## Starting design

The target was a CarD family transcriptional regulator from Sebaldella, possibly a single domain of it, and the binder was an 83-residue minibinder. All structures and binding effects here were computed, and none has been tested by experiment.

Target sequence: MYKVNDTVLYNTHGVCKIVGISEKDFGGNHTSCYALKPVYRDKSMVFIPVNSNNALSKMHRILSADQIYSLIKALPAEYPVWIQDKDQRKEYYEKVLLGEDREELIILIKTLHVYHQSLLDQGKKMHAADRYFMKEAEKKLHEEFAYVLNIKPDEVIPFITEQIKVDEKDDI

Starting binder: QSFPKFRIYKDPYSSGDDDDVPLLVMTEEEIISNLVAFAKKLGAKNAEEAIKKLLKDESFKRQWGGLFTVEELRSYLKVLDNQ

In silico complex, binder last:
């Protein structure tokens, strides 16, 4: 159950703030809805019925700063095997973008960047669908990190890089 | 009473079991249009008059109360100052 002023990650709208709970009329039925405002993307308002299991499954609490630091420290060195089938790959992207596992999201981003670099080395271009999902995954991660750490989205990568250096010094 | 038009938006990432209640998404343009229409119904001629009338109106409070700051209302309703 969420409260007014909670900040959530809502998949299609990124980081959102719950600004109120209002009654909306859906086909003659009064339904209580969370009213969400995206923080970074557009100035829309999204109304999510409080009793919609499907919609609520796509709504997740944002991480704490401590959770972000732990996530950066635990980043895996290994990447998953590249999914060759385009349709299976798309289903995986959608699962990761709709889910709450930020480690999977980071792994997806890293996998797509490695793949992109491999194609550039061959003088080839990344498939449009892969490029789209890489950008959406990055946008989702950067919005959450930027919001929680109180930095600009374009400062997220430098922050992660600097934090890795700090963690290496602490690993004695 | 105002009959604002909402766009019912189906989430493109739906899990395949389309749920019983669709999402309602209002663009900024739709928000402004609805607020302006409501304010004009109350006879407001400019943004500041609109803010005062809307914040006192029981129907507005029920439908929209608490969803906007005064600064947001002023920003959205300033189109009335050019009319």
């Amino acid at each position: 159950m969420y409260k007014v002023n909670d900040t959530v990650l809502y998949n299609t709208h990124g980081v959102c703030k719950i600004v109120g709970i209002s009654e909306k009329d859906f086909g003659g039925n009064h339904t209580s809805c969370y009213a969400l405002k995206p923080v970074y993307r557009d100035k829309s308002m999204v109304f999510i019925p409080v009793n919609s299991n499907n919609a609520l499954s796509k709504m997740h609490r944002i991480l704490s700063a401590d959770q972000i630091y732990s996530l950066i420290k635990a980043l895996p060195a290994e990447y998953p095997v590249w999914i060759q089938d385009k349709d299976q790959r798309k289903e995986y992207y959608e699962k990761v973008l709709l889910g709450e596992d930020r480690e999977e999201l980071i792994i997806l981003i890293k996998t797509l960047h490695v793949y992109h670099q491999s194609l550039l080395d061959q003088g080839k271009k990344m498939h449009a669908a892969d490029r789209y999902f890489m950008k959406e995954a990055e946008k989702k991660l950067h919005e959450e990190f930027a919001y929680v750490l109180n930095i600009k989205p374009d400062e997220v990568i430098p922050f992660i890089t600097e934090q890795i250096k700090v963690d290496e010094k602490d690993d004695i | 009473q105002s009959f604002p038009k909402f766009r019912i938006y189906k989430d493109p990432y739906s899990s395949g079991d389309d749920d019983d209640v669709p999402l309602l998404v209002m663009t900024e343009e739709e928000i402004i249009s609805n607020l302006v229409a409501f304010a004009k119904k109350l006879g407001a001629k400019n943004a500041e008059e609109a803010i005062k009338k809307l914040l006192k109106d029981e129907s507005f409070k029920r439908q929209w109360g608490g969803l906007f700051t005064v600064e947001e209302l002023r920003s959205y309703l300033k189109v009335l100052d050019n009319q």

A short binder strand paired with a target strand through backbone hydrogen bonds, Leu24 to target Phe47 and Met26 to target Met45. Nearby, binder Leu67 lay across the target's strands and binder Glu72 formed a salt bridge with target Lys37. A binder loop carrying Asp11, Pro12 and Tyr13 reached target Thr12, Lys58, Glu94 and Leu98. Each mutant was made from the parent sequence, meaning the best design up to that point, and every replacement was in the binder.

## Mutant 1: Phe6Leu

Phe6 sat in a loop without steady target contact. The mutant was far less likely to bind, by the model, and was dropped. It found no reliable placement on the target, a result the contacts did not explain.

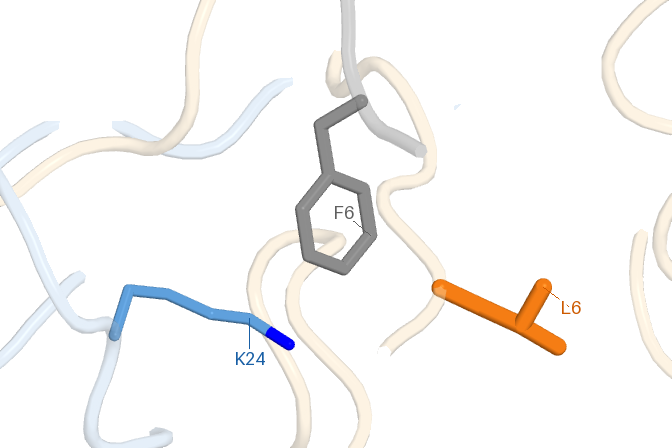
Phe6Leu overlaid on the parent's pose near target Lys24, with the old side chain gray, the new one orange and target residues blue. Throughout, dashed lines are the polar contacts of just the one model drawn; the text follows the consensus of the predictions, so the two can differ.

## Mutant 2: Glu72Trp

Glu72, in the fourth helix, paired its charge with target Lys37. Tryptophan made a poorer predicted binder and was not kept. It rested against Lys37, but the binder shifted and Leu67 lost its backbone hydrogen bond to that lysine. A neutral ring was probably a weak substitute for an opposite charge.

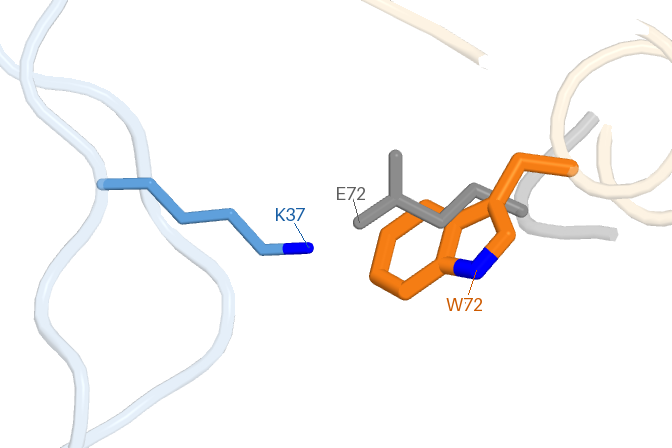
Glu72Trp beside target Lys37.

## Mutant 3: Ile31Tyr + Phe68Leu

Ile31, in the first helix, grazed target Lys43, Ser44 and Met45, while loop residue Phe68 lay against Met45. The pair was less likely to bind, by the model, and was discarded. Tyr31 reached Met45 and Tyr13 gained target Tyr132, but Leu68 only brushed the surface, and Leu67 lost both Met45 and its hydrogen bond to Lys37. Removing the ring at 68 may have loosened this patch, though neither replacement was tried alone.

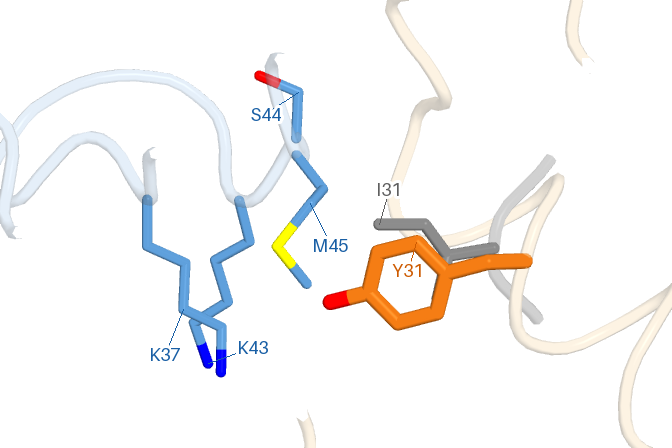
Ile31Tyr with target Lys37, Lys43, Ser44 and Met45.

## Mutant 4: Asp11Tyr + Leu24Val + Glu28Asp

Asp11 formed a salt bridge with target Lys58, strand residue Leu24 covered target Phe26 and Phe47, and Glu28 leaned on target Lys43. This was a poorer predicted binder, so the parent stayed. Val24 and Asp28 preserved the old contacts, whereas Tyr11 held none steadily. The pose moved, and Leu67 again lost Met45 and its bond to Lys37. These losses around Leu67 may have mattered, but could not be traced to one replacement.

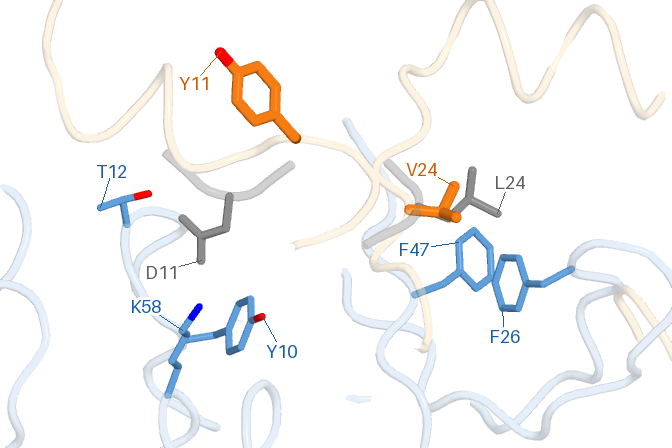
Leu24Val and Asp11Tyr with target Tyr10, Thr12, Phe26, Phe47 and Lys58.

## Mutant 5: Val25Ser

Val25, in the middle of the pairing strand, nestled against target Val46. Serine gave a much poorer predicted binder and was rejected. No dependable pose emerged. Valine is nonpolar and favors strand geometry, so a small polar side chain plausibly weakened both the packing and the strand.

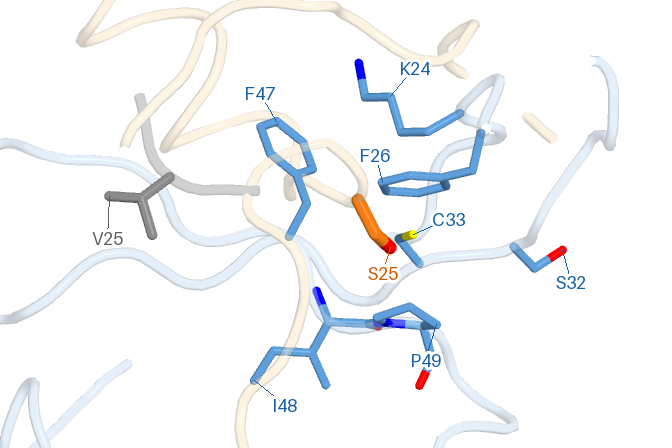
Val25Ser overlaid on the parent's pose, with target residues including Phe26, Phe47, Ile48 and Pro49.

## Mutant 6: Ser14Phe + Asp19Ser + Glu28Asp

In the loop, Ser14 skimmed target Lys58 and Asp19 touched target Asn54; helical Glu28 met target Lys43. The mutant was about as likely to bind, by the model, and the parent was retained. In a shifted pose, Phe14 settled among target Thr12, Glu94, Leu97, Leu98, Tyr132 and Phe133, a largely nonpolar patch suited to a ring. Binder Phe6, Asp11 and Tyr13 also gained contacts, and Asp28 kept Lys43. Ser19 lost Asn54, however, and Leu67 its bond to Lys37, so gains and losses may have canceled.

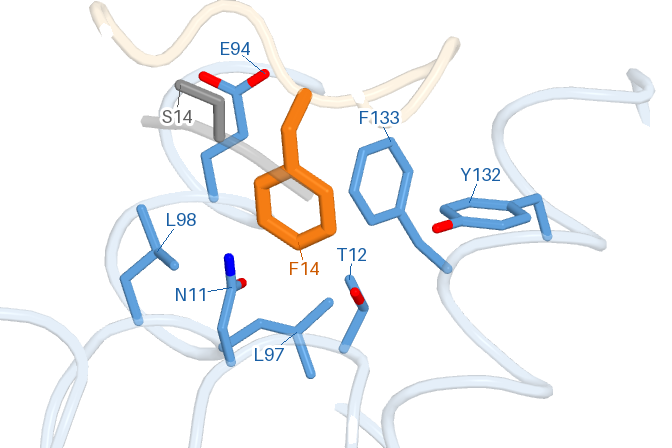
Ser14Phe near target Thr12, Leu97, Leu98, Tyr132 and Phe133, with the old binder overlaid on the new pose.

## Mutant 7: Asp11Glu + Tyr13Phe

Asp11 held the salt bridge to target Lys58, and Tyr13 lay on target Thr12, Glu94 and Leu98. The result was a comparable predicted binder and was not adopted. The binder moved, leaving both new residues in only glancing contact. That the old interactions could go at no clear cost suggested this loop contributed little.

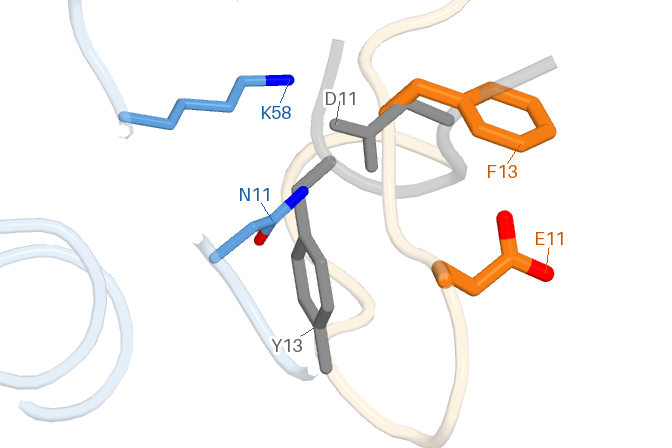
Tyr13Phe and Asp11Glu near target Asn11 and Lys58, with the old binder overlaid on the new pose.

## Mutant 8: Phe6Val + Tyr9Lys

Neither loop residue touched the target consistently. Together the replacements made a better predicted binder, which became the parent sequence. The pose changed, yet Val6 and Lys9 also lacked steady contacts, leaving the gain unexplained. Given the result with Phe6Leu, simply shrinking residue 6 was not a sufficient account.

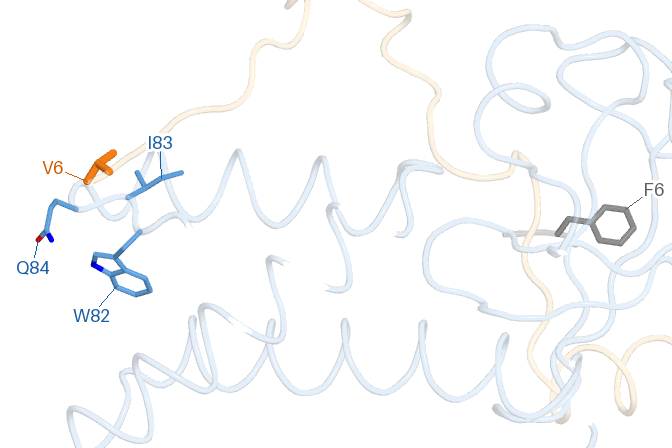
Phe6Val near target Trp82, Ile83 and Gln84, with the old binder overlaid on the new pose.

## Mutant 9: Phe3Leu + Asp19Ala + Leu23Met

In the new parent, Phe3 rested on target Tyr115, Asp19 hydrogen-bonded to target Asn54, and Leu23 grazed target Phe26, Phe47 and Pro49. By the model, binding was about equally likely, and the parent stood. As the pose shifted, Leu3 and Ala19 lost their partners and Leu67 its bond to Lys37. Met23 reached target Tyr10 and Val21 met target Ala55, perhaps compensating.

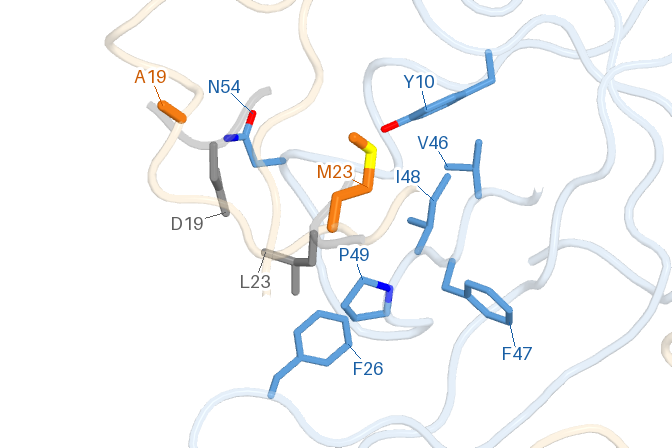
Leu23Met and Asp19Ala with target residues including Tyr10, Phe26, Phe47 and Asn54.

## Mutant 10: Phe3Leu + Leu67Asp + Glu72Lys

Phe3 touched target Tyr115, and Glu72 paired with target Lys37. Leu67 covered target Val19, Gly20, Ala35, Met45 and Phe47, its backbone bonding to Lys37. This far poorer predicted binder was set aside. Asp67 traded the nonpolar patch for a hydrogen bond to target Ser22 and a salt bridge to target Lys24, Leu3 lost its contact, and Lys72 put a positive charge beside Lys37. Repulsion and lost packing probably outweighed the new polar bonds, though their shares were not separable.

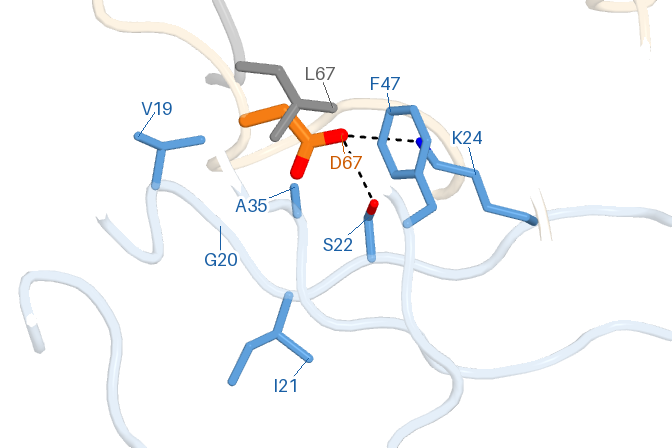
Leu67Asp with target residues including Val19, Ser22, Lys24, Ala35 and Phe47.

## Mutant 11: Pro4Ile + Asp11Leu + Gly66Trp

Of these loop residues, Pro4 and Asp11 had no steady contact in this parent, and Gly66 just reached target Val19. The mutant was much less likely to bind, by the model, and was abandoned. Without a reliable pose, the cause was uncertain. Tryptophan may have crowded the site next to Leu67, or the loop may have needed glycine's backbone freedom.

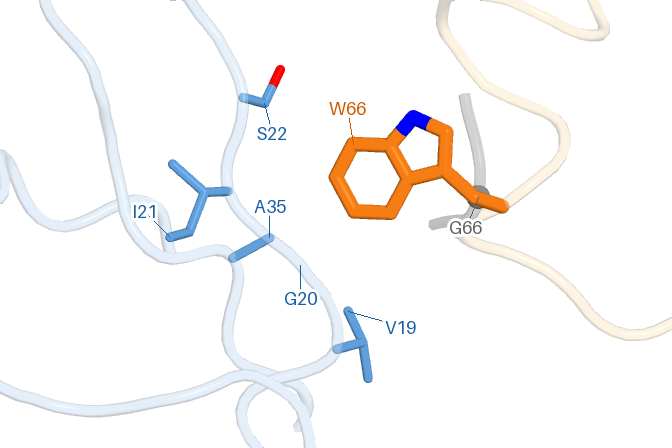
Gly66Trp with target Val19, Gly20, Ile21, Ser22 and Ala35.

## Mutant 12: Val21Asp + Leu23Val + Lys61Arg

Loop residue Val21 and third-helix Lys61 had no steady partners, while Leu23 lightly touched target Phe26, Phe47 and Pro49. The combination was more likely to bind, by the model, and all three replacements were carried forward. In the adjusted pose, Asp21 hydrogen-bonded to target Ser52, Val23 fitted against target Ile48, and Arg61 made no lasting contact. A branched, strand-favoring residue may have suited the approach to the paired strand, but no replacement could be credited individually.

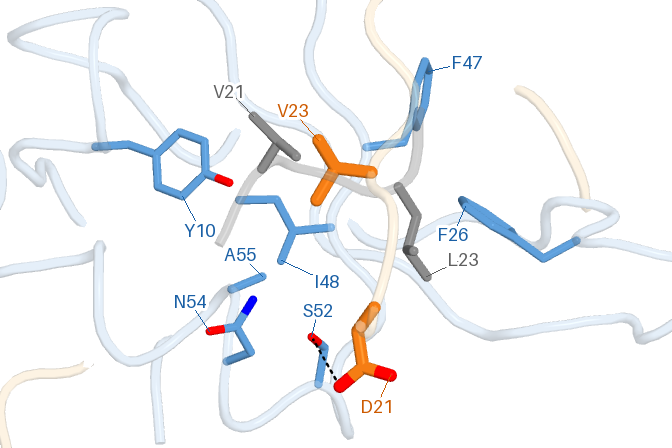
Leu23Val and Val21Asp with target residues including Phe47, Ile48, Ser52 and Asn54.

## Mutant 13: Leu24Ala + Leu67Asn

Leu24 now contacted target Lys24, Phe26 and Phe47, and Leu67 still covered its nonpolar patch. The mutant was a poorer predicted binder and was not retained. The pose moved. Ala24 kept the strand pairing and both rings but lost Lys24. Asn67 kept target Val19 and Met45 and made a backbone bond to Lys37, but lost Gly20, Ala35 and Phe47. Thinning the packing at both positions at once was a possible cause.

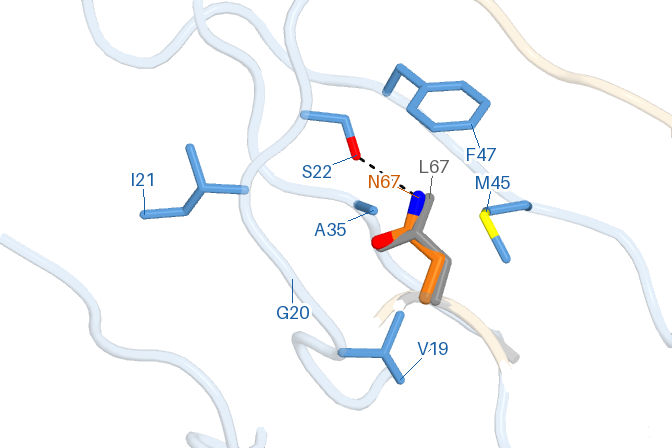
Leu67Asn with target residues including Val19, Ala35, Met45 and Phe47.

## Mutant 14: Asp19Glu + Gln63His + Leu67Ser

Asp19 no longer had a steady contact, third-helix Gln63 made backbone hydrogen bonds to target Ser22 and Lys24, and Leu67 lay on the nonpolar patch. This was a roughly equal predicted binder, leaving the parent in place. Glu19 brushed target Asn54, His63 kept only the Lys24 bond, and Ser67 gave up the packing but bonded to Lys37 through the backbone. The binder resettled with Ile31 on target Met45 and Trp64 on target Phe47, which may have made up for the missing leucine.

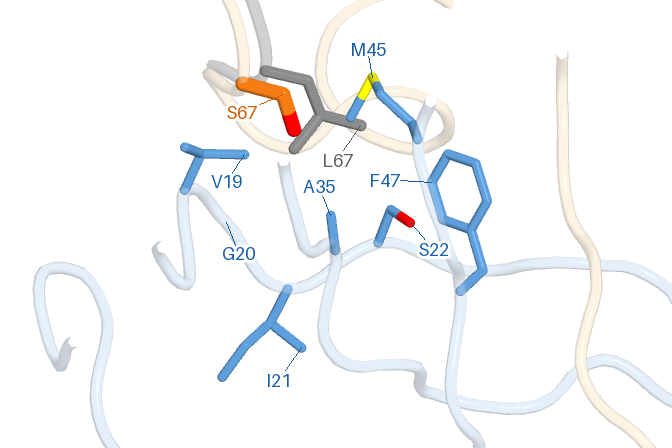
Leu67Ser with target residues including Val19, Gly20, Met45 and Phe47.

## Mutant 15: Phe68Tyr

Phe68 lay against target Met45. Tyrosine made the design more likely to bind, by the model, and was kept. Tyr68 retained Met45 and added packing on target Lys37, while a shift brought Trp64 onto target Phe47. The ring probably preserved the nonpolar contact, with the hydroxyl better suited to the lysine's polar surroundings.

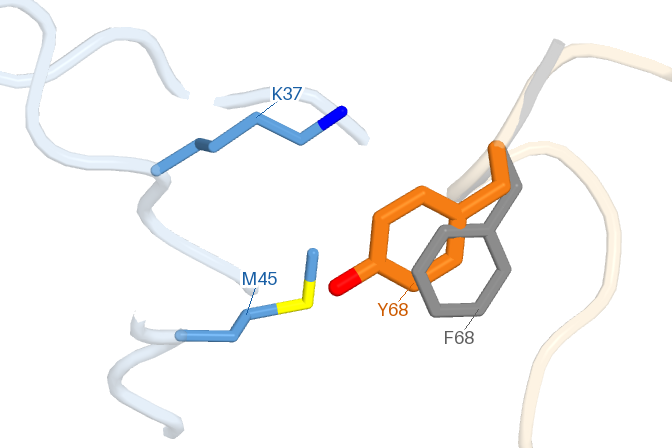
Phe68Tyr with target Lys37 and Met45.

## The resulting design

Mutant 15 was the best overall, a far better predicted binder than the start, with a confidently modeled interface. It carried Phe6Val + Tyr9Lys + Val21Asp + Leu23Val + Lys61Arg + Phe68Tyr.

Final binder: QSFPKVRIKKDPYSSGDDDDDPVLVMTEEEIISNLVAFAKKLGAKNAEEAIKKLLKDESFRRQWGGLYTVEELRSYLKVLDNQ

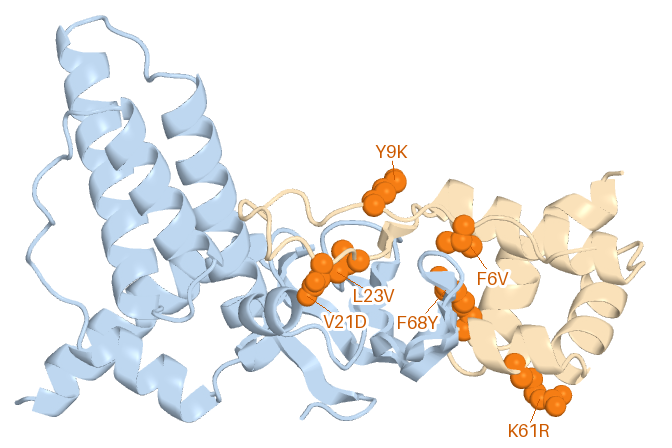
The final complex, with the target pale blue, the binder pale orange and side chains that differ from the start as orange spheres.

## What the predictions favor

The predictions favored a binder strand at 24–26, paired by its backbone with target Met45 and Phe47 and dressed with nonpolar side chains. Valine at 25, against target Val46, had the clearest support. Leu24 and Met26 covered target Phe47, and valine at 23 met target Ile48.

Beside the strand, they favored tyrosine at 68 against target Met45 and Lys37, and an acid at 72 opposite Lys37. Leu67 and Trp64 covered the adjoining nonpolar surface, although serine at 67 was tolerated in one combination. The final pose also had a salt bridge from binder Arg62 to target Glu23, which no mutant probed. Loop contacts at 11–19 appeared more interchangeable, while residues 6 and 9, though lacking steady contacts, included changes with marked predicted effects.

The predictions argued against serine at 25, leucine at 6 and tryptophan at 72. On the weaker evidence of combined replacements, they also disfavored lysine at 72, aspartate at 67, bulk at 66, losing the ring at 68, and trimming the packing at 24 and 67 together.